Reading mutations at a minibinder interface

The binder covers a surface made mostly of loops, bordered by stretches of strand and helix, where aromatic side chains lie among polar ones. This surface belongs to the target, a large polyvalent protein associated domain-containing protein, possibly just one domain of it. Every structure and outcome here comes from computation, with nothing measured at the bench.

Target sequence: MGRITYNTNEEKKMAYISTDEVKEIRKELKETFPNLKFSVKKDHHSSVNVSIVKGDVDFADIFREENNSVDYAQINPYHTEFYGDKKELFEKIVSIIKTAPAKAVNGQAWYNNSDAQIDYFDTAYYISLSVGRWNKPYERSN

The starting design, a helical minibinder of 65 residues: QSSEFVREVLKILLRKLENIKGDDDDAYDALRRALHIFQEYFVDPEDQRLYDELVRALQRARDNR

The predicted pose of the binder on its target:
């Protein structure tokens, strides 16, 4: 306890994403993927929840079940290579989530210096990506 | 090998999530964030499938509280 430390804003920063930063994500996703509809929401001021809610893409290969009423999957934003022929789609979505916020006034680019093994969390904001939402499955258009 | 380690850590973290009281949303959210960051350590799609199944089951249980 008795060590001398420099207490900077960077050392006390908590994960945070602003409404304007979330709006930039929503805008760029809509511009990049006019064939998909997204839900983009701030969560507890520290996270952005991005869901693909409707579109013409067939995601059956990433759903665990083939039942349309349960068409929902969380997407690992760290390992898009797990998703077969959807790898490039999710890579681009994740890239937009990480880079679009820098376009907002006082915006930031994403970073992550966290180490979960030692309970150390230092990220700009948390990213949650899904196809569908927990209470509302993905809707295939056409 | 590495998947066994990932699976053991997931079991511990998800058990902690299951034991959080239903009205302690801040504790639940904090542990969910830890689990989220831990996804970086997954080795292959099987780790991801296990994680997704367990998280889905936990969310159902929480919705029923």
């Amino acid at each position: 306890m008795g060590r001398i430390t420099y207490n900077t804003n960077e050392e006390k920063k908590m994960a945070y994403i602003s409404t304007d930063e979330v709006k930039e994500i929503r805008k760029e996703l809509k511009e990049t993927f006019p064939n998909l509809k997204f839900s983009v929401k701030k969560d507890h001021h520290s996270s952005v929840n991005v869901s693909i809610v409707k579109g013409d893409v067939d995601f059956a290969d990433i759903f665990r079940e083939e039942n349309n009423s349960v068409d929902y999957a969380q997407i690992n934003p760290y390992h898009t290579e797990f998703y077969g022929d959807k790898k490039e789609l999710f890579e681009k979505i994740v890239s937009i989530i990480k880079t679009a916020p820098a376009k907002a006034v006082n915006g930031q680019a994403w970073y992550n210096n966290s180490d979960a093994q030692i309970d150390y969390f230092d990220t700009a904001y948390y990213i949650s990506l899904s196809v569908g939402r927990w209470n509302k499955p993905y809707e295939r258009s056409n | 090998q590495s998947s066994e380690f990932v699976r053991e850590v997931l079991k511990i973290l998800l058990r902690k999530l299951e034991n959080i009281k239903g009205d302690d949303d801040d504790a639940y959210d904090a542990l969910r964030r830890a689990l989220h960051i831990f996804q970086e350590y997954f080795v292959d799609p099987e780790d991801q499938r296990l994680y997704d199944e367990l998280v889905r089951a936990l969310q159902r249980a929480r919705d029923n509280r």

Mutations always refer to the binder. Each design is built from, and compared with, the best design so far, which at first is the starting design.

Q: What is the predicted effect of E40→Y with R60→F on binding?

A: Reduced binding, so neither is kept. In helix 2, tyrosine preserves what E40 does, resting against target Y78 and making a backbone hydrogen bond with H79. In helix 3, phenylalanine loses most of the contact R60 has with target W134. Arginine's long, flexible chain may reach that ring more easily, though either mutation could be responsible.

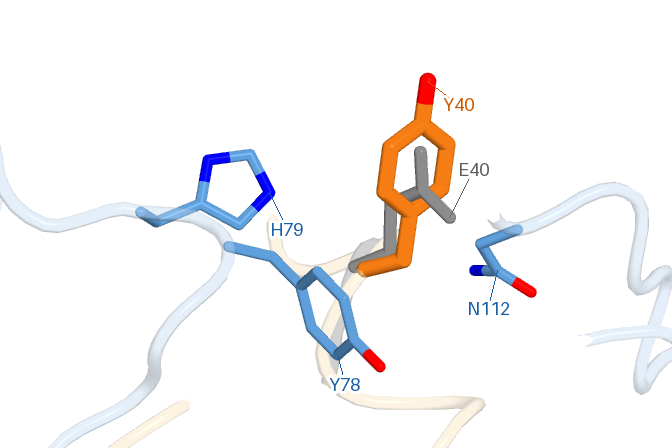
E40→Y beside target Y78, H79 and N112, with the old side chain gray, the new one orange and target residues blue. Only one of the repeated predictions is pictured each time, with dashes for its possible hydrogen bonds; the discussion ignores those that don't recur across predictions.

Q: True or false: E40→T with R56→W is predicted to cost the binder some binding.

A: True, and the loss is large. Threonine keeps the contacts with target Y78 and H79. Tryptophan in helix 3 lies against target Y72 and W134, without the hydrogen bond from R56 to the Y72 backbone. The binder shifts, breaking its bonds from H36 to target I127 and from F42 to target H79. The bulky ring may be hard to accommodate.

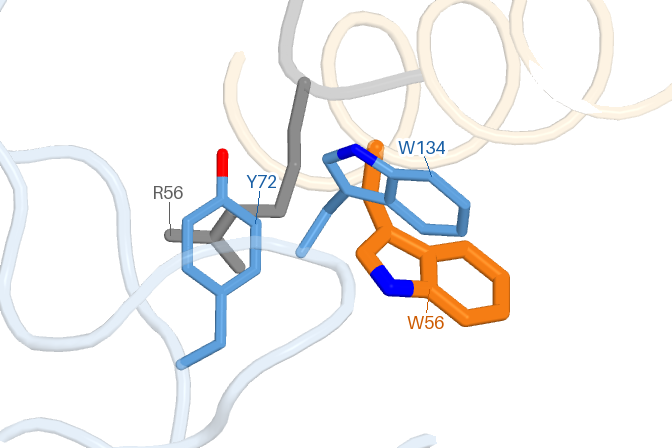
R56→W near target Y72 and W134, with the old binder overlaid on the new pose.

Q: Would adopting Q39→R with Q48→N improve predicted binding?

A: No, it is a major setback. Both glutamines engage target N76: Q39 in helix 2 bonds through its backbone, while Q48 in helix 3 both bonds to it and lies against it. Arginine adds contacts with target P77, Y78 and I127. The shorter asparagine bonds to N76 and Y83 but no longer nestles against N76. The binder moves, and the added contacts bring no net benefit.

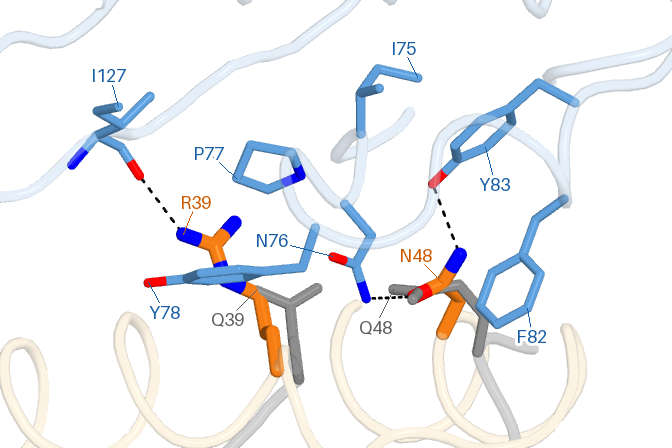
Q39→R and Q48→N among target N76, P77, Y78, F82, Y83 and I127.

Q: Summarize the predicted binding consequence of Q39→L with R56→V.

A: Greatly reduced binding. Branched, nonpolar side chains replace the glutamine beside target N76 and the arginine that reaches target Y72 and W134. The binder cannot be placed reliably, so there are no trustworthy new contacts to explain the loss.

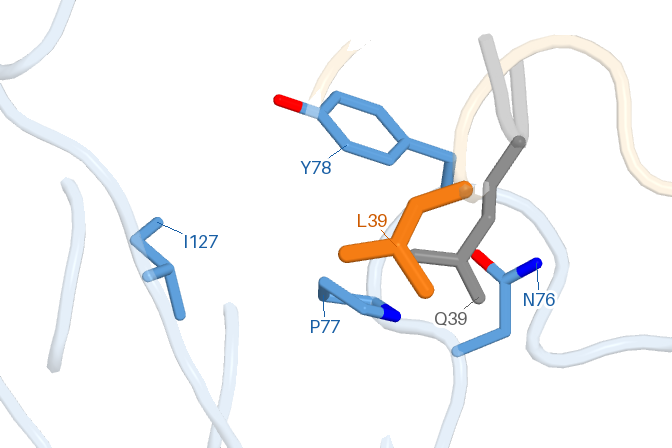
Q39→L with target N76, P77, Y78 and I127.

Q: True or false: R33→M with Q48→E is expected to weaken binding.

A: True, severely. R33 in helix 2 lies against target Y126, and methionine removes its charge. Glutamate keeps the shape of Q48 but adds a negative charge and cannot donate a hydrogen bond, which might matter beside target N76. That remains a guess, because the modelled placement is uncertain.

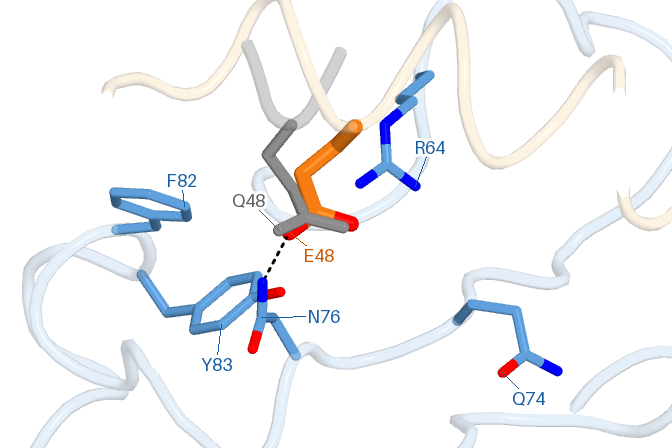
Q48→E with target R64, Q74, N76, F82 and Y83.

Q: Would switching to D29→E with Q39→M give better predicted binding?

A: No, far poorer. In helix 2, D29 only grazes target H44, whereas the longer glutamate bonds to S46. Methionine keeps the N76 contacts and also meets target P77 and Y78. However, the binder shifts: H36 loses its bond to target I127, Q48 leaves target F82, and D63 loses its bond to target W134. These losses plausibly outweigh the local gains.

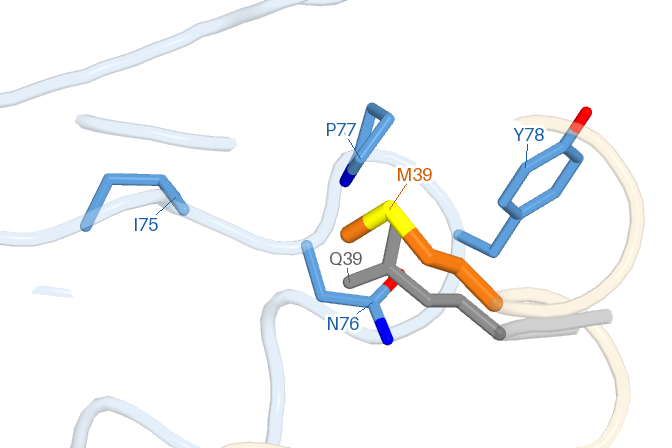
Q39→M beside target I75, N76, P77 and Y78.

Q: How do F38→Y and Q48→N together affect predicted binding?

A: They reduce it sharply. Tyrosine adds a hydroxyl to a helix 2 ring that scarcely reaches target A116, and asparagine shortens the side chain serving target N76 and F82. No dependable binding arrangement emerges, leaving the cause unresolved.

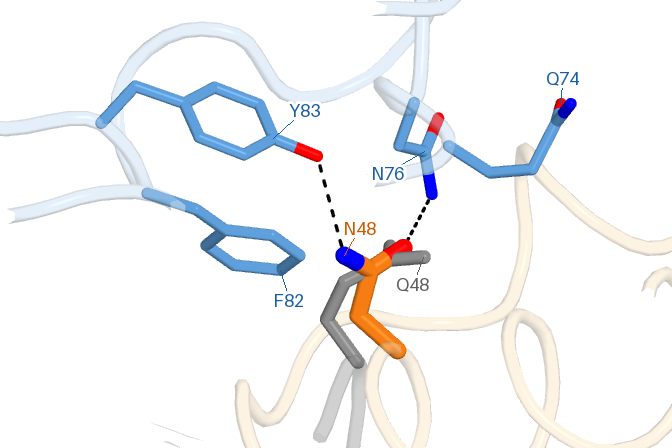
Q48→N with target Q74, N76, F82 and Y83.

Q: True or false: V43→S with R56→D would lower predicted binding.

A: False; it gains binding, and this becomes the best design so far. Position 43, in the loop between helices 2 and 3, only brushes target F82 as either valine or serine. Aspartate stays against target W134 while giving up the bond to the Y72 backbone, so that bond appears dispensable. A small acidic residue may suit the neighborhood of target R64, but the contacts do not explain the gain or show which mutation supplies it.

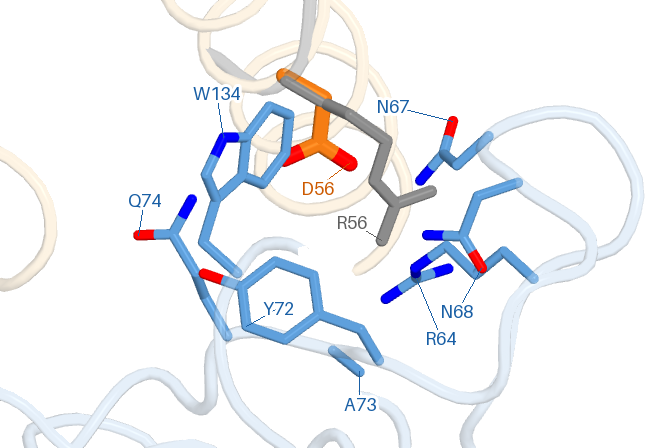
R56→D among target R64, N67, Y72, Q74 and W134.

Q: Would adding Y41→M and D63→N improve on the best design so far?

A: No, a large setback is predicted. Y41 in helix 2 hydrogen-bonds to target D115 and the A116 backbone, while methionine, with no hydroxyl, finds no stable partner. D63 in helix 3 bonds to target W134, but asparagine merely skims N135. The binder shifts and loses its H36 bond to target I127 too, suggesting that these polar contacts help hold it in position.

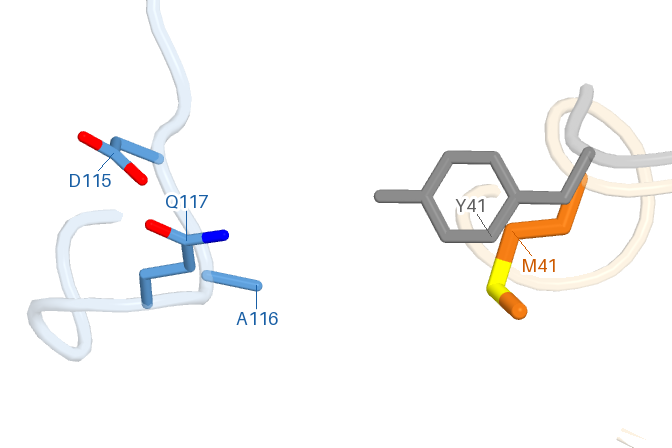
Y41→M near target D115, A116 and Q117.

Q: What is the expected binding consequence of A34→V with Q48→V?

A: Much weaker binding. A34 in helix 2 sits against target F121, where valine may be too bulky. At position 48, valine has no amide to bond with target N76. Valine also favors helices less than either original residue. These are only possibilities, since the prediction does not settle on a convincing complex.

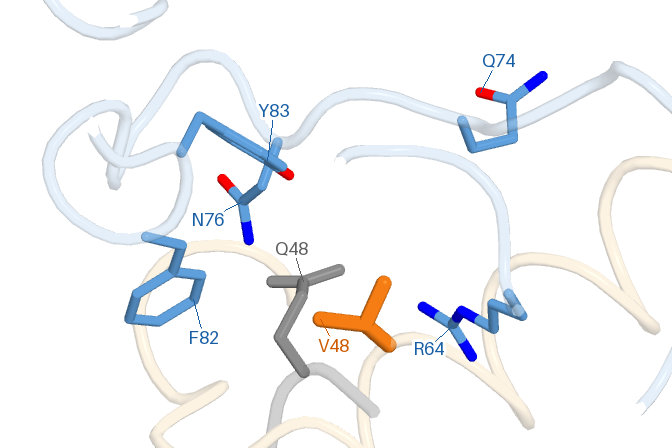
Q48→V with target R64, Q74, N76, F82 and Y83.

Q: True or false: A34→L with D52→E is predicted to give up some binding.

A: True, a great deal. Leucine still meets target F121. Glutamate in helix 3 keeps the salt bridge that D52 makes with target R64 and adds contact with Q74. Binder H36 trades target P77 for S128. The contacts do not account for so large a drop, although both larger residues tried at position 34 appear in poorer designs, hinting at limited room.

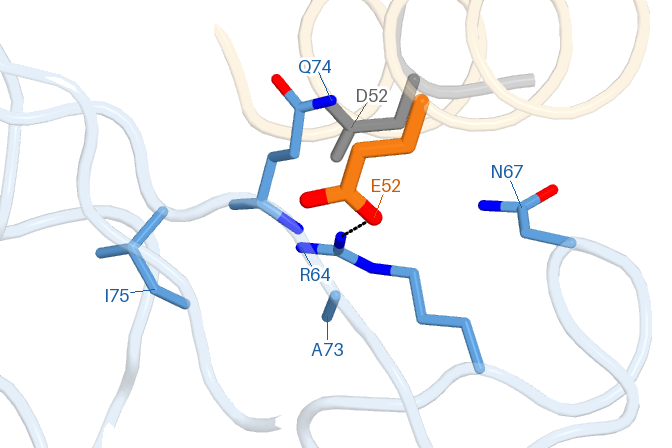
D52→E near target R64, N67, A73, Q74 and I75.

Q: Is R33→F with F38→Y a predicted improvement on the best design so far?

A: No, a setback. Phenylalanine stays against target Y126 and reaches S47, but cannot make the hydrogen bond that R33 has with S46 here. Tyrosine turns a glancing approach to target A116 into close contact and a bond to its backbone. The exchange may be unfavorable, though the two effects cannot be separated.

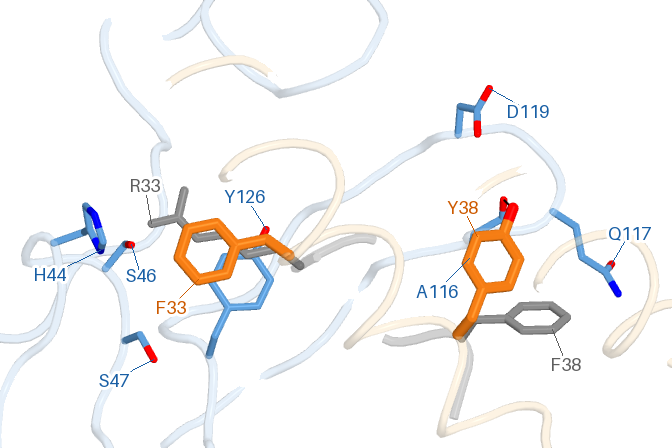
R33→F and F38→Y with target S46, S47, A116, Q117 and Y126.

Q: Summarize what P45→W with R60→F does to predicted binding.

A: It reduces binding. P45, at the start of helix 3, rests on target F82, and tryptophan extends that contact to R64 and Y83. Phenylalanine again falls nearly out of reach of target W134. Both designs containing R60→F fare worse, which points toward keeping arginine, although removing a proline that suits the start of a helix could also hurt.

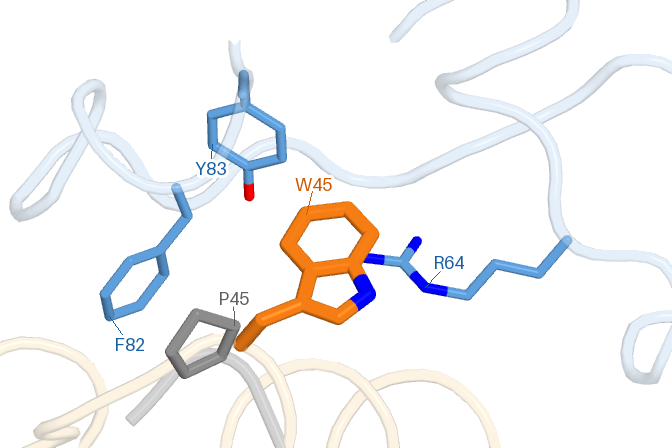
P45→W beside target R64, F82 and Y83.

Q: True or false: Y51→W with E53→S is expected to cost binding.

A: True, and heavily. Both lie in helix 3. Tryptophan, like Y51, makes only slight contact with target Q74, while the short serine loses the contact E53 has with target N67. Binder R49 ends up near target R64, bringing positive charges together, and binder H36 leaves target P77. These modest changes do not clearly explain the size of the loss.

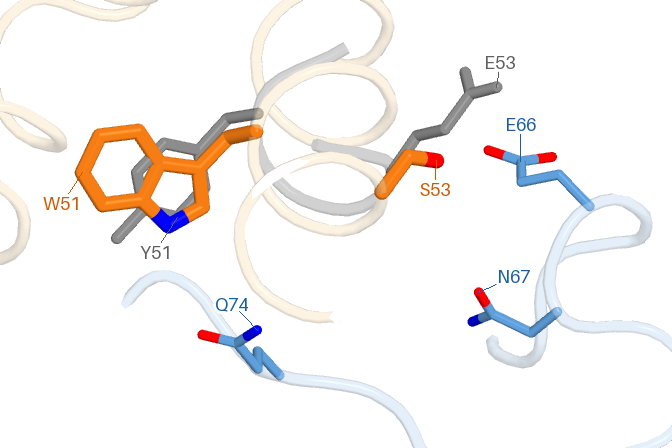
E53→S and Y51→W near target E66, N67 and Q74.

Q: Would taking H36→Q with D44→V raise predicted binding?

A: Yes, an improvement, and this is now the best design so far, with S43 and D56 retained. Glutamine in helix 2 keeps the hydrogen bond to the target I127 backbone and lies against I127 instead of P77. Its flexible amide may fit that strand better than a histidine ring. Loop position 44 has only marginal contact with target F82 before and after, but removing its charge could also contribute.

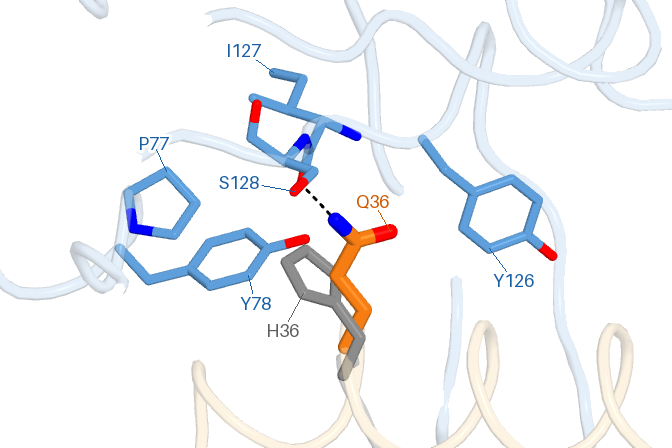
H36→Q among target P77, Y78, Y126, I127 and S128.

Q: What binding change is predicted for Q39→M with D52→N?

A: A reduction. Methionine reproduces the contacts of Q39 with target N76 and Y78. Asparagine bonds to the backbone of target Q74, which D52 hardly reaches in the best design so far. Yet the binder shifts, separating its F5 from target Q117 and its A34 from target F121, and breaking the Q36 bond to target I127. The new bond apparently cannot compensate.

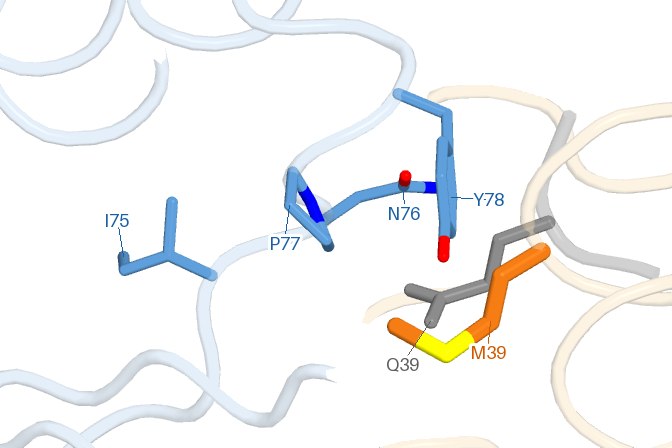
Q39→M with target I75, N76, P77 and Y78.

Q: True or false: Q48→N with V55→Q would sacrifice predicted binding.

A: True, by a wide margin. Asparagine again bonds to target N76 and Y83 and stays by F82, but loses the snug fit against N76. Glutamine at 55, in helix 3, meets target Q74 more fully than valine does. The binder slides out of its contacts with target Q117, F121 and I127. Glutamine's extra length at 48 may help maintain the original placement.

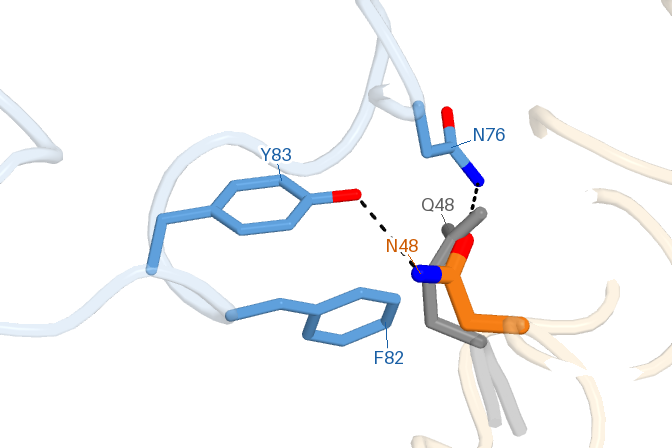
Q48→N beside target N76, F82 and Y83.

Q: Would replacing the best design so far with the F42→V, V55→Q variant help predicted binding?

A: No, it is a steep step down. Loop residue F42 lies against target F82 and makes a backbone hydrogen bond with H79. The smaller valine only skirts them, suggesting that the ring helps seat the loop. Q55 again reaches target Q74, while binder A34 leaves target F121 and binder Q36 leaves target I127 for S47 and Y126.

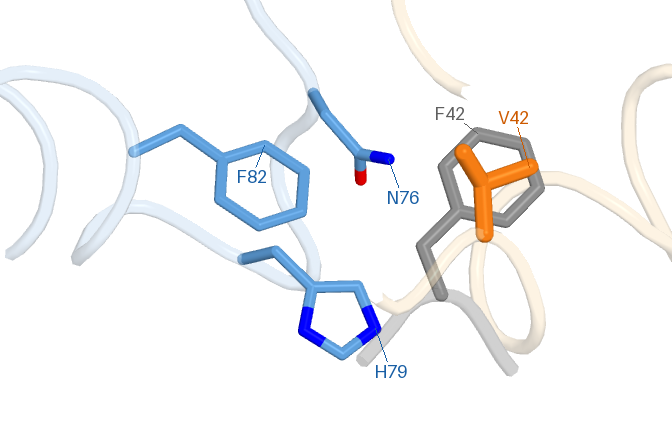
F42→V near target N76, H79 and F82.

Q: Summarize the expected effect of Q39→L with S43→L on binding.

A: Strongly reduced binding. Leucine at 39 keeps the contacts with target N76 and Y78, and leucine at 43, like serine, stays on the fringe of target F82. Still, the binder shifts and loses its hold on target Q117, F121 and I127. Both mutations replace polar groups with hydrocarbon, but the local contacts do not reveal why the binder moves.

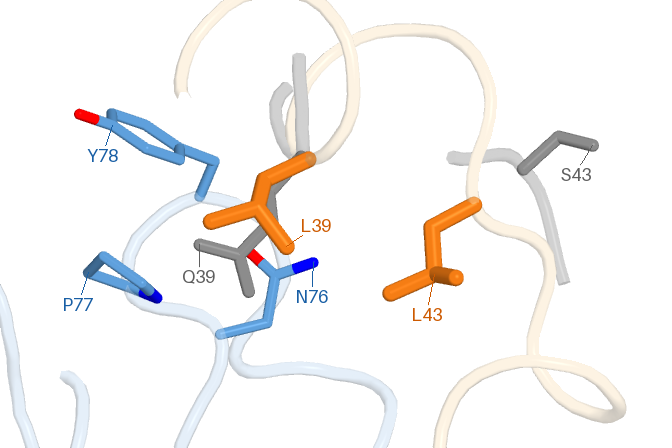
Q39→L and S43→L with target N76, P77 and Y78.

The best design overall carries H36→Q, V43→S, D44→V and R56→D. Its predicted binding is far better than that of the starting design, and its interface is modelled with confidence.

Final sequence: QSSEFVREVLKILLRKLENIKGDDDDAYDALRRALQIFQEYFSVPEDQRLYDELVDALQRARDNR

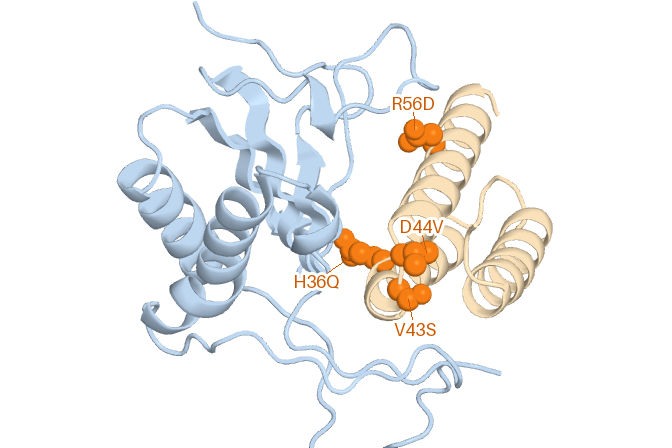
The whole final complex, with the target pale blue, the binder pale orange and side chains that differ from the start as orange spheres.

The predictions favor a binder that holds the target's N76 to F82 region with glutamines at 39 and 48, backbone hydrogen bonds from positions 40 and 42, and an aromatic ring at 42 alongside P45. Along helix 2, they favor arginine at 33 against target Y126, a small alanine at 34 and hydrophobic I37 against target F121, glutamine at 36 bonding to the target I127 backbone, and tyrosine at 41 bonding to target D115. Around target W134, the preferred binder residues are a short, acidic D56, long Q59 and R60, and D63 as a hydrogen bond acceptor. S43 and V44 accompany the gains without an evident role in contact.

The predictions argue against replacing Q39 or Q48, enlarging A34, shrinking F42, removing the Y41 hydroxyl, or putting aromatic rings at 56 or 60. Because every mutation is tested alongside another, these preferences are inferences, firmest at 39 and 48, where varied replacements all appear in poorer designs. Extra local contacts are seldom favored here, especially when the binder shifts and gives up its hydrogen bond to target I127.